# Antibody substitutions against an ATP-binding cassette domain-containing protein

The target is an ATP-binding cassette domain-containing protein from an Actinomycetes bacterium.

Target sequence: MSLVLQGQVGRGEFSREVDVTVQHGEILAIVGENGSGKSTVLQTIAGIAALKSGRLSFDNVVWDEPITKIFTPAQDRHCGVVFQDLRLFPHLSLVANVAYGLRSSGMSKQEAHARAAQELTLVGLDELADRKPEQVSGGERQRVALARALVLRPPVLLLDEPFASVDVSSRQGLRDLLPSLVQGYQGSVVLVSHDPEDVQALATNILAFG

Starting antibody Fv, with heavy (HC) and light (LC) chains each numbered sequentially: VH: QVQLKQSDAELVKPGASVKISCKASGYKFDNSFIHWVKQKPEQGLDWIGYIFPPLGAIKYNEKFKDKVTLTADKSSSTASMHLNSLTSEDSAVYFCKRKQRYHEYWGQGTTLTVSS VL: DILMTQSHKFMSTSVGDRVSITCKASQDISKSLAWYQQKPGRSPKVLIYSATNRQTGVPDRFTGSGSGTDFTLTISNVQSEDLTDYFCQQIRETPFTFGVGTKLELK

All structures and binding effects described here are computed predictions, and none has been measured.

## Mutant 1

Q: What happens with HC F33→Y and LC S30→D?

A: Predicted affinity is far lower, and the starting antibody remains the working design. HC F33, in CDR-H1, lies against target P196, V199, Q200 and I206, while LC S30, in CDR-L1, grazes target D176. The mutant has no reliable modelled pose, so its contacts are unknown. Tyrosine may push a hydroxyl into a largely nonpolar patch, and aspartate may repel D176, but the effects cannot be separated.

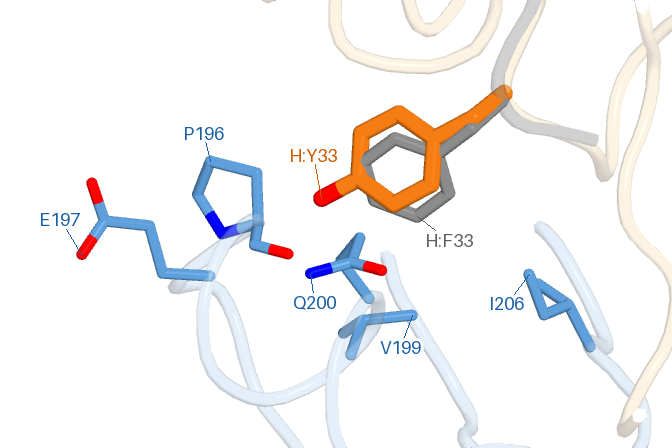
HC F33→Y is overlaid on the earlier design's pose near target P196, V199, Q200 and I206, with the old side chain gray, the new one orange and target residues blue. The close-ups each come from a single predicted structure, whose polar contacts are dashed; the description keeps to bonds found in a majority of the models.

## Mutant 2

Q: How does the antibody fare with HC Q100→L and LC F96→W?

A: It is a better predicted binder and becomes the working design. In CDR-H3, HC Q100 only brushes target T204 and N205, whereas leucine settles against target A203, T204 and I206. In CDR-L3, LC F96 rests on target Q200, while tryptophan makes only light contact with target E197 and Q200. Elsewhere, HC N31 gains a hydrogen bond to target N205, and HC Y50 gains one to target E197. Leucine's fit to a mostly nonpolar surface plausibly helps, although neither substitution is tested alone.

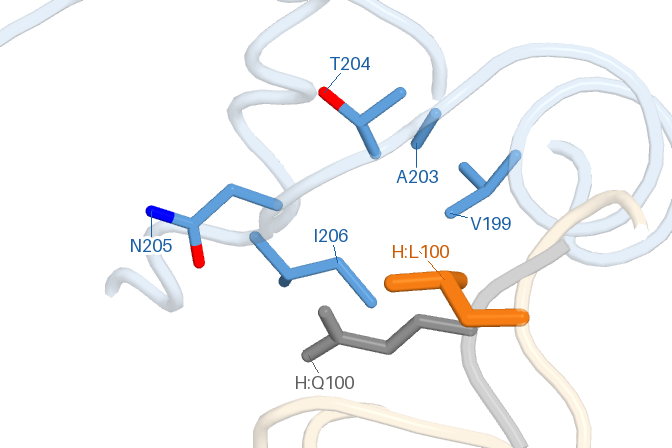
HC Q100→L is shown with target V199, A203, T204, N205 and I206.

## Mutant 3

Q: What follows from HC L55→E and HC K59→Y, both in CDR-H2?

A: The mutant scores below the working design and is set aside. HC L55 touches target V31, G32 and P196. Glutamate keeps V31 and G32 and hydrogen bonds to the G32 backbone, but loses P196. HC K59 forms a salt bridge with target E197, whereas tyrosine finds no lasting partner. Together the substitutions make the loop more negative beside an acidic target residue, which may outweigh the new hydrogen bond.

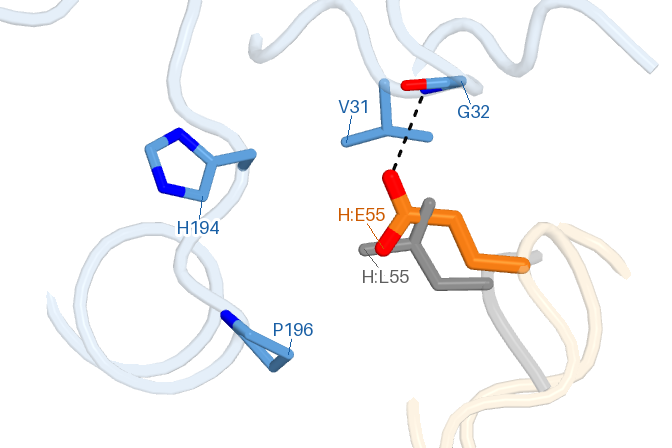
HC L55→E is shown with target V31, G32, H194 and P196.

## Mutant 4

Q: What is the effect of HC N31→S with HC F52→D?

A: The result is a large predicted loss, so the working design stands. HC N31, in CDR-H1, hydrogen bonds to target N205 and the backbone of target I206. HC F52, in CDR-H2, covers target V31, P196, V199 and I206. No dependable pose emerges for the mutant. Serine may be too short to keep the hydrogen bonds, and a charged aspartate is a poor chemical match for that hydrophobic cluster.

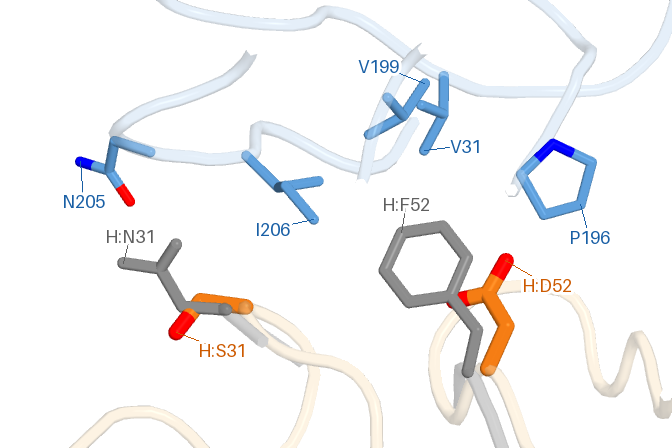
HC F52→D and HC N31→S are shown with target V31, P196, V199, N205 and I206.

## Mutant 5

Q: What if HC Y50→F and HC Y102→F each remove a hydroxyl?

A: By the model, the antibody is less likely to bind, and neither substitution is kept. HC Y50, in CDR-H2, hydrogen bonds to target E197, while phenylalanine cannot and merely skims target Q200. In CDR-H3, position 102 loses its faint contact with target P179. The bond from HC N31 to target N205 also goes, as does the backbone hydrogen bond between HC R101 and target Q200. The thinner polar network probably explains the decline.

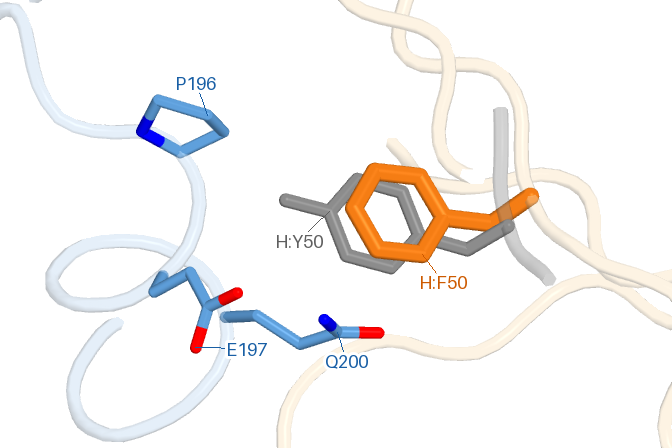
HC Y50→F is shown with target P196, E197 and Q200.

## Mutant 6

Q: How do HC Y50→N and HC F52→Q affect the design?

A: The mutant scores far below the working design and is dropped. The original rings supply a hydrogen bond to target E197 and cover the hydrophobic cluster around target V199. The replacements cannot be assessed directly because the mutant's placement is uncertain. Asparagine can form hydrogen bonds but lacks tyrosine's reach, and glutamine offers much less nonpolar surface than phenylalanine.

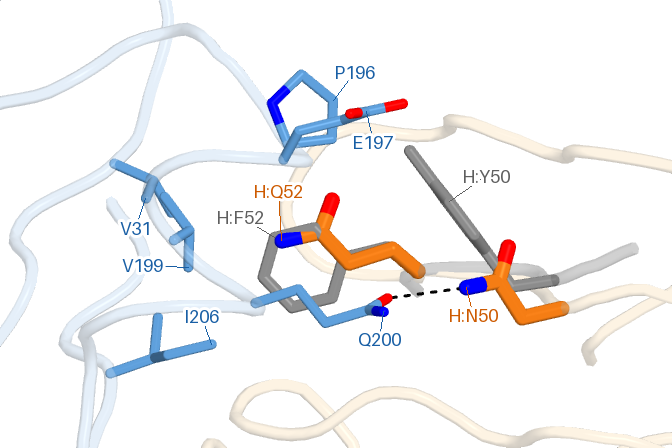
HC F52→Q and HC Y50→N are shown with target V31, P196, E197, V199, Q200 and I206.

## Mutant 7

Q: What comes of pairing HC L55→Y with LC R92→G?

A: Predicted affinity is lower, leaving the working design unchanged. Tyrosine at HC 55 exchanges contact with target P196 for H194 and hydrogen bonds to the backbones of target G32 and S193. LC R92, in CDR-L3, leans on target Q172 and forms a salt bridge with target D176, while glycine retains only a trace of the Q172 contact. HC Y50 also loses its hydrogen bond to target E197. These lost interactions with acidic residues may cost more than tyrosine provides.

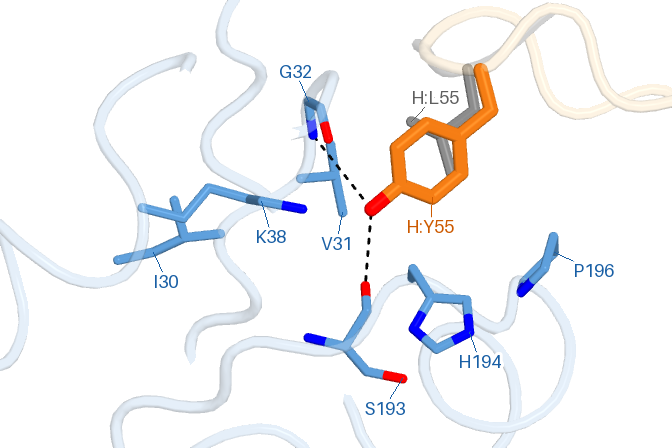
HC L55→Y is shown with target V31, G32, S193, H194 and P196.

## Mutant 8

Q: And if HC L55→Y is combined with LC S30→Y?

A: This is a poorer predicted binder than the working design, and it is discarded. HC Y55 keeps leucine's partners, adds target H194 and bonds to the backbones of target G32 and S193. LC Y30 sits against target D176 more fully than serine does. These local contacts do not explain the outcome. The cause may lie elsewhere, since HC K59 loses its salt bridge to target E197, and HC N31 and R101 lose hydrogen bonds to target N205 and Q200, respectively.

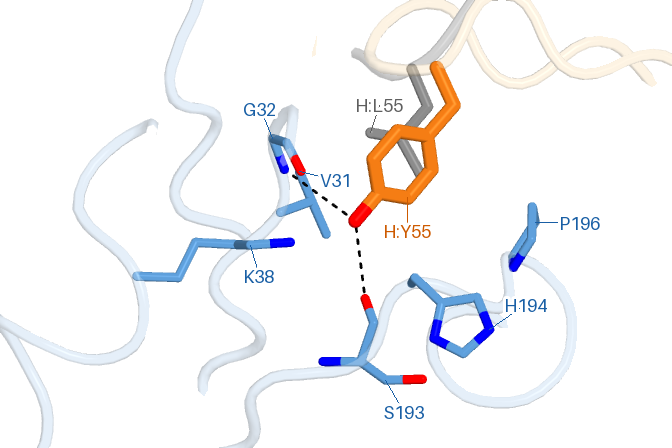
HC L55→Y is shown with target V31, G32, S193, H194 and P196.

## Mutant 9

Q: What do HC H35→R and HC L100→A do?

A: They bring a large predicted loss and are not carried forward. At HC 35, in CDR-H1, arginine hydrogen bonds to target Q200 just as histidine does. Alanine at HC 100, however, gives up leucine's hold on target A203, T204 and I206. The antibody shifts on the target, and HC F52 parts from target P196. Either the missing leucine or the longer, charged arginine could drive this movement.

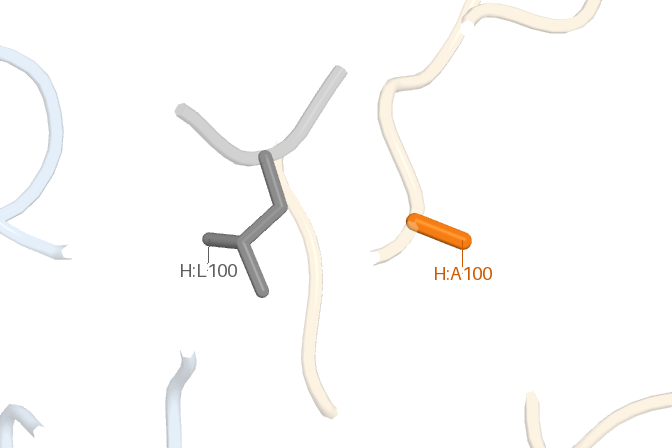
HC L100→A is shown with the old binder overlaid on the new pose, with no target residue near enough to draw.

## Mutant 10

Q: How does a mutant with HC F33→S and HC P54→T compare?

A: It scores below the working design, which is retained. Serine at HC 33 hydrogen bonds to target Q200 but gives up the ring's packing against target P196, V199 and Q200. HC P54, in CDR-H2, rests against target A208, whereas threonine only grazes target V31 and A208. Both substitutions trade nonpolar contact for a polar group, and removing proline may also loosen the loop.

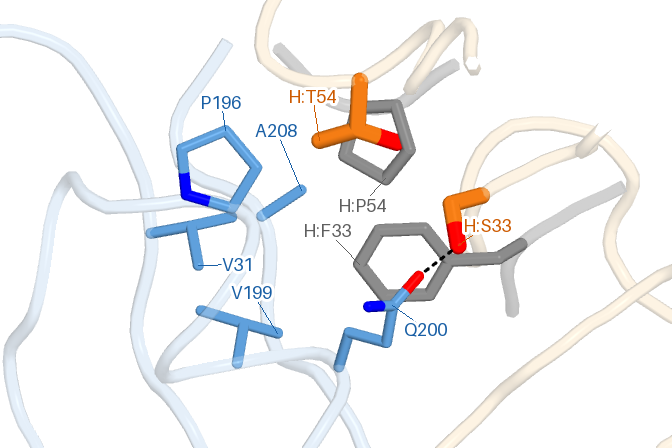
HC F33→S and HC P54→T are shown with target V31, P196, V199, Q200 and A208.

## Mutant 11

Q: What results when HC L55→Y accompanies HC K59→S?

A: The mutant is much less likely to bind, by the model, and the working design stays. HC Y55 again reaches the backbones of target G32 and S193, but serine at HC 59 cannot replace the salt bridge to target E197. HC N31 and R101 also lose their hydrogen bonds to target N205 and Q200. Every mutant with HC Y55 loses a salt bridge or hydrogen bond to E197, so the bulky ring may itself disturb the loop, though it is never tested alone.

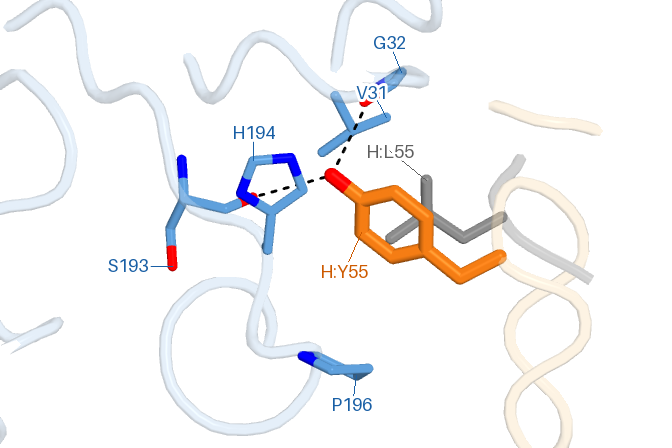
HC L55→Y is shown with target V31, G32, S193, H194 and P196.

## Mutant 12

Q: What happens when CDR-H1 receives HC D30→T and HC F33→I?

A: Predicted affinity is higher, and this mutant becomes the working design. HC D30 brushes target I206, and threonine lightly touches both target I206 and A208. Isoleucine at HC 33 keeps target Q200 but relinquishes P196 and V199. Nearby, HC Y50, P54 and L55 gain packing against target E197, V31 and H194, respectively, while HC L55 and A57 leave target P196. A smaller hydrophobic side chain may let CDR-H2 settle, and removing a charge beside nonpolar residues may help. The contacts do not show which matters more.

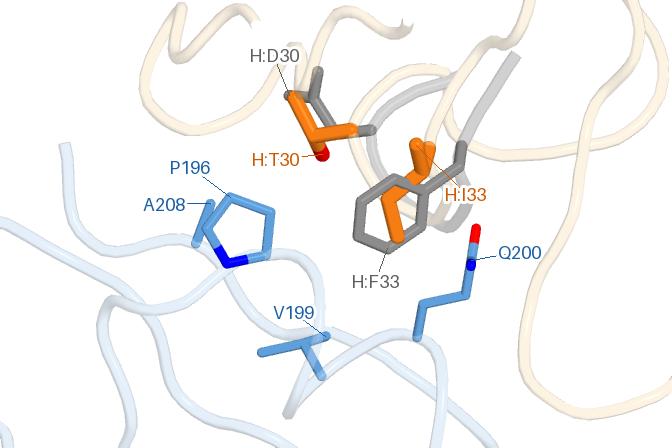
HC F33→I and HC D30→T are shown with target P196, V199, Q200 and A208.

## Mutant 13

Q: What is the outcome of HC Y50→F with HC F52→A?

A: The mutant is a much poorer predicted binder than the new working design and is not adopted. Phenylalanine at HC 50 still lies against target P196 and E197 but lacks the hydrogen bond. Alanine at HC 52 leaves target V31, V199 and I206 and scarcely reaches P196. Mutant 5 also carries HC Y50→F and suffers less, which points toward the missing F52 ring, although the backgrounds differ.

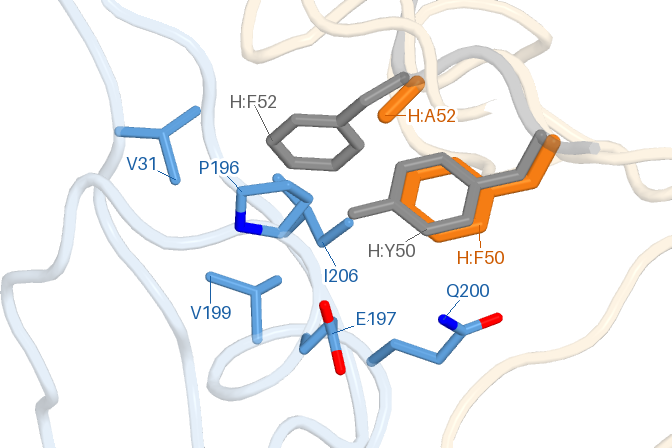
HC Y50→F and HC F52→A are shown with target V31, P196, E197, V199, Q200 and I206.

## Mutant 14

Q: What about HC T30→S and HC F52→Y?

A: Predicted affinity is far lower, so both are left out. Serine at HC 30 loses threonine's light contact with target I206 and A208. Tyrosine at HC 52 keeps target P196 but loses V31, V199 and I206, and HC N31 detaches from target N205. Since position 30 contributes little contact, the likelier cause is a hydroxyl that the hydrophobic cluster cannot accommodate.

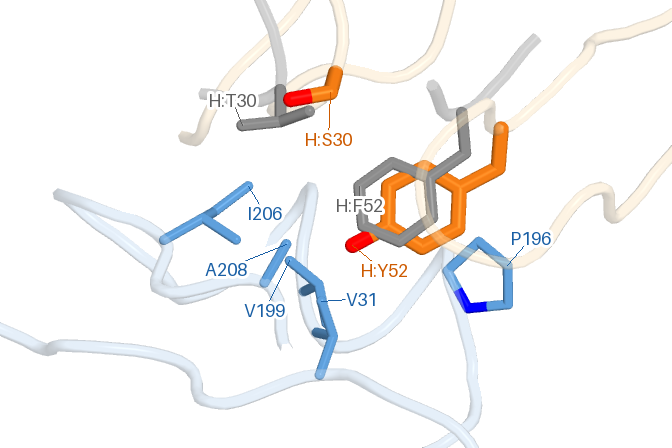
HC F52→Y and HC T30→S are shown with target V31, P196, V199, I206 and A208.

## The final design

Mutant 12 is the best overall, carrying HC D30→T, HC F33→I, HC Q100→L and LC F96→W. Its predicted affinity is far higher than that of the starting antibody, and its interface is modelled with confidence.

Final sequence: VH: QVQLKQSDAELVKPGASVKISCKASGYKFTNSIIHWVKQKPEQGLDWIGYIFPPLGAIKYNEKFKDKVTLTADKSSSTASMHLNSLTSEDSAVYFCKRKLRYHEYWGQGTTLTVSS VL: DILMTQSHKFMSTSVGDRVSITCKASQDISKSLAWYQQKPGRSPKVLIYSATNRQTGVPDRFTGSGSGTDFTLTISNVQSEDLTDYFCQQIRETPWTFGVGTKLELK

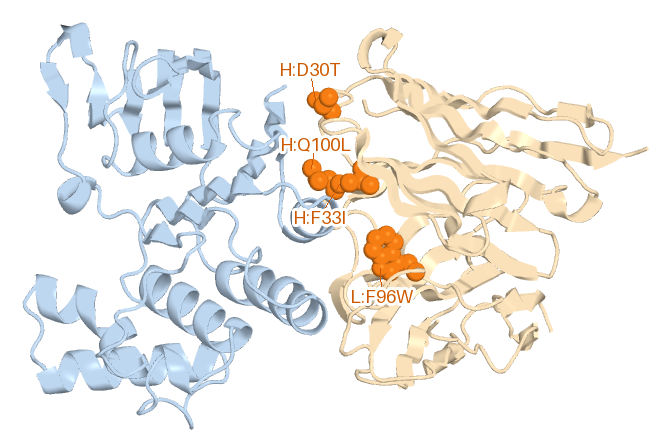
The whole final complex is shown with the target pale blue, the binder pale orange and side chains that differ from the start as orange spheres.

## What the target wants from a binder

The predictions favor a hydrophobic center, with phenylalanine at HC 52 covering target V31, P196, V199 and I206. Every mutant that replaces it shows a large predicted loss. They also favor leucine at HC 100 along target A203 to I206, isoleucine at HC 33 against target Q200, and nonpolar HC P54 and L55 near target V31 and G32. Uncharged HC T30 and aromatic LC W96 accompany predicted gains, though their own contributions are unresolved.

Around that center, the model prefers well-placed polar partners. HC Y50 and K59 offer a hydroxyl and a positive charge to target E197, and LC R92 pairs with target D176. HC N31 hydrogen bonds to target N205 and the I206 backbone, while HC H35 and the HC R101 backbone engage target Q200.

Because all substitutions come in pairs, advice on single positions is inference. The predictions argue against polar groups at HC 33 and 52, small side chains at HC 52 and 100, and new contacts at HC 55 that come at the expense of the established salt bridges and hydrogen bonds.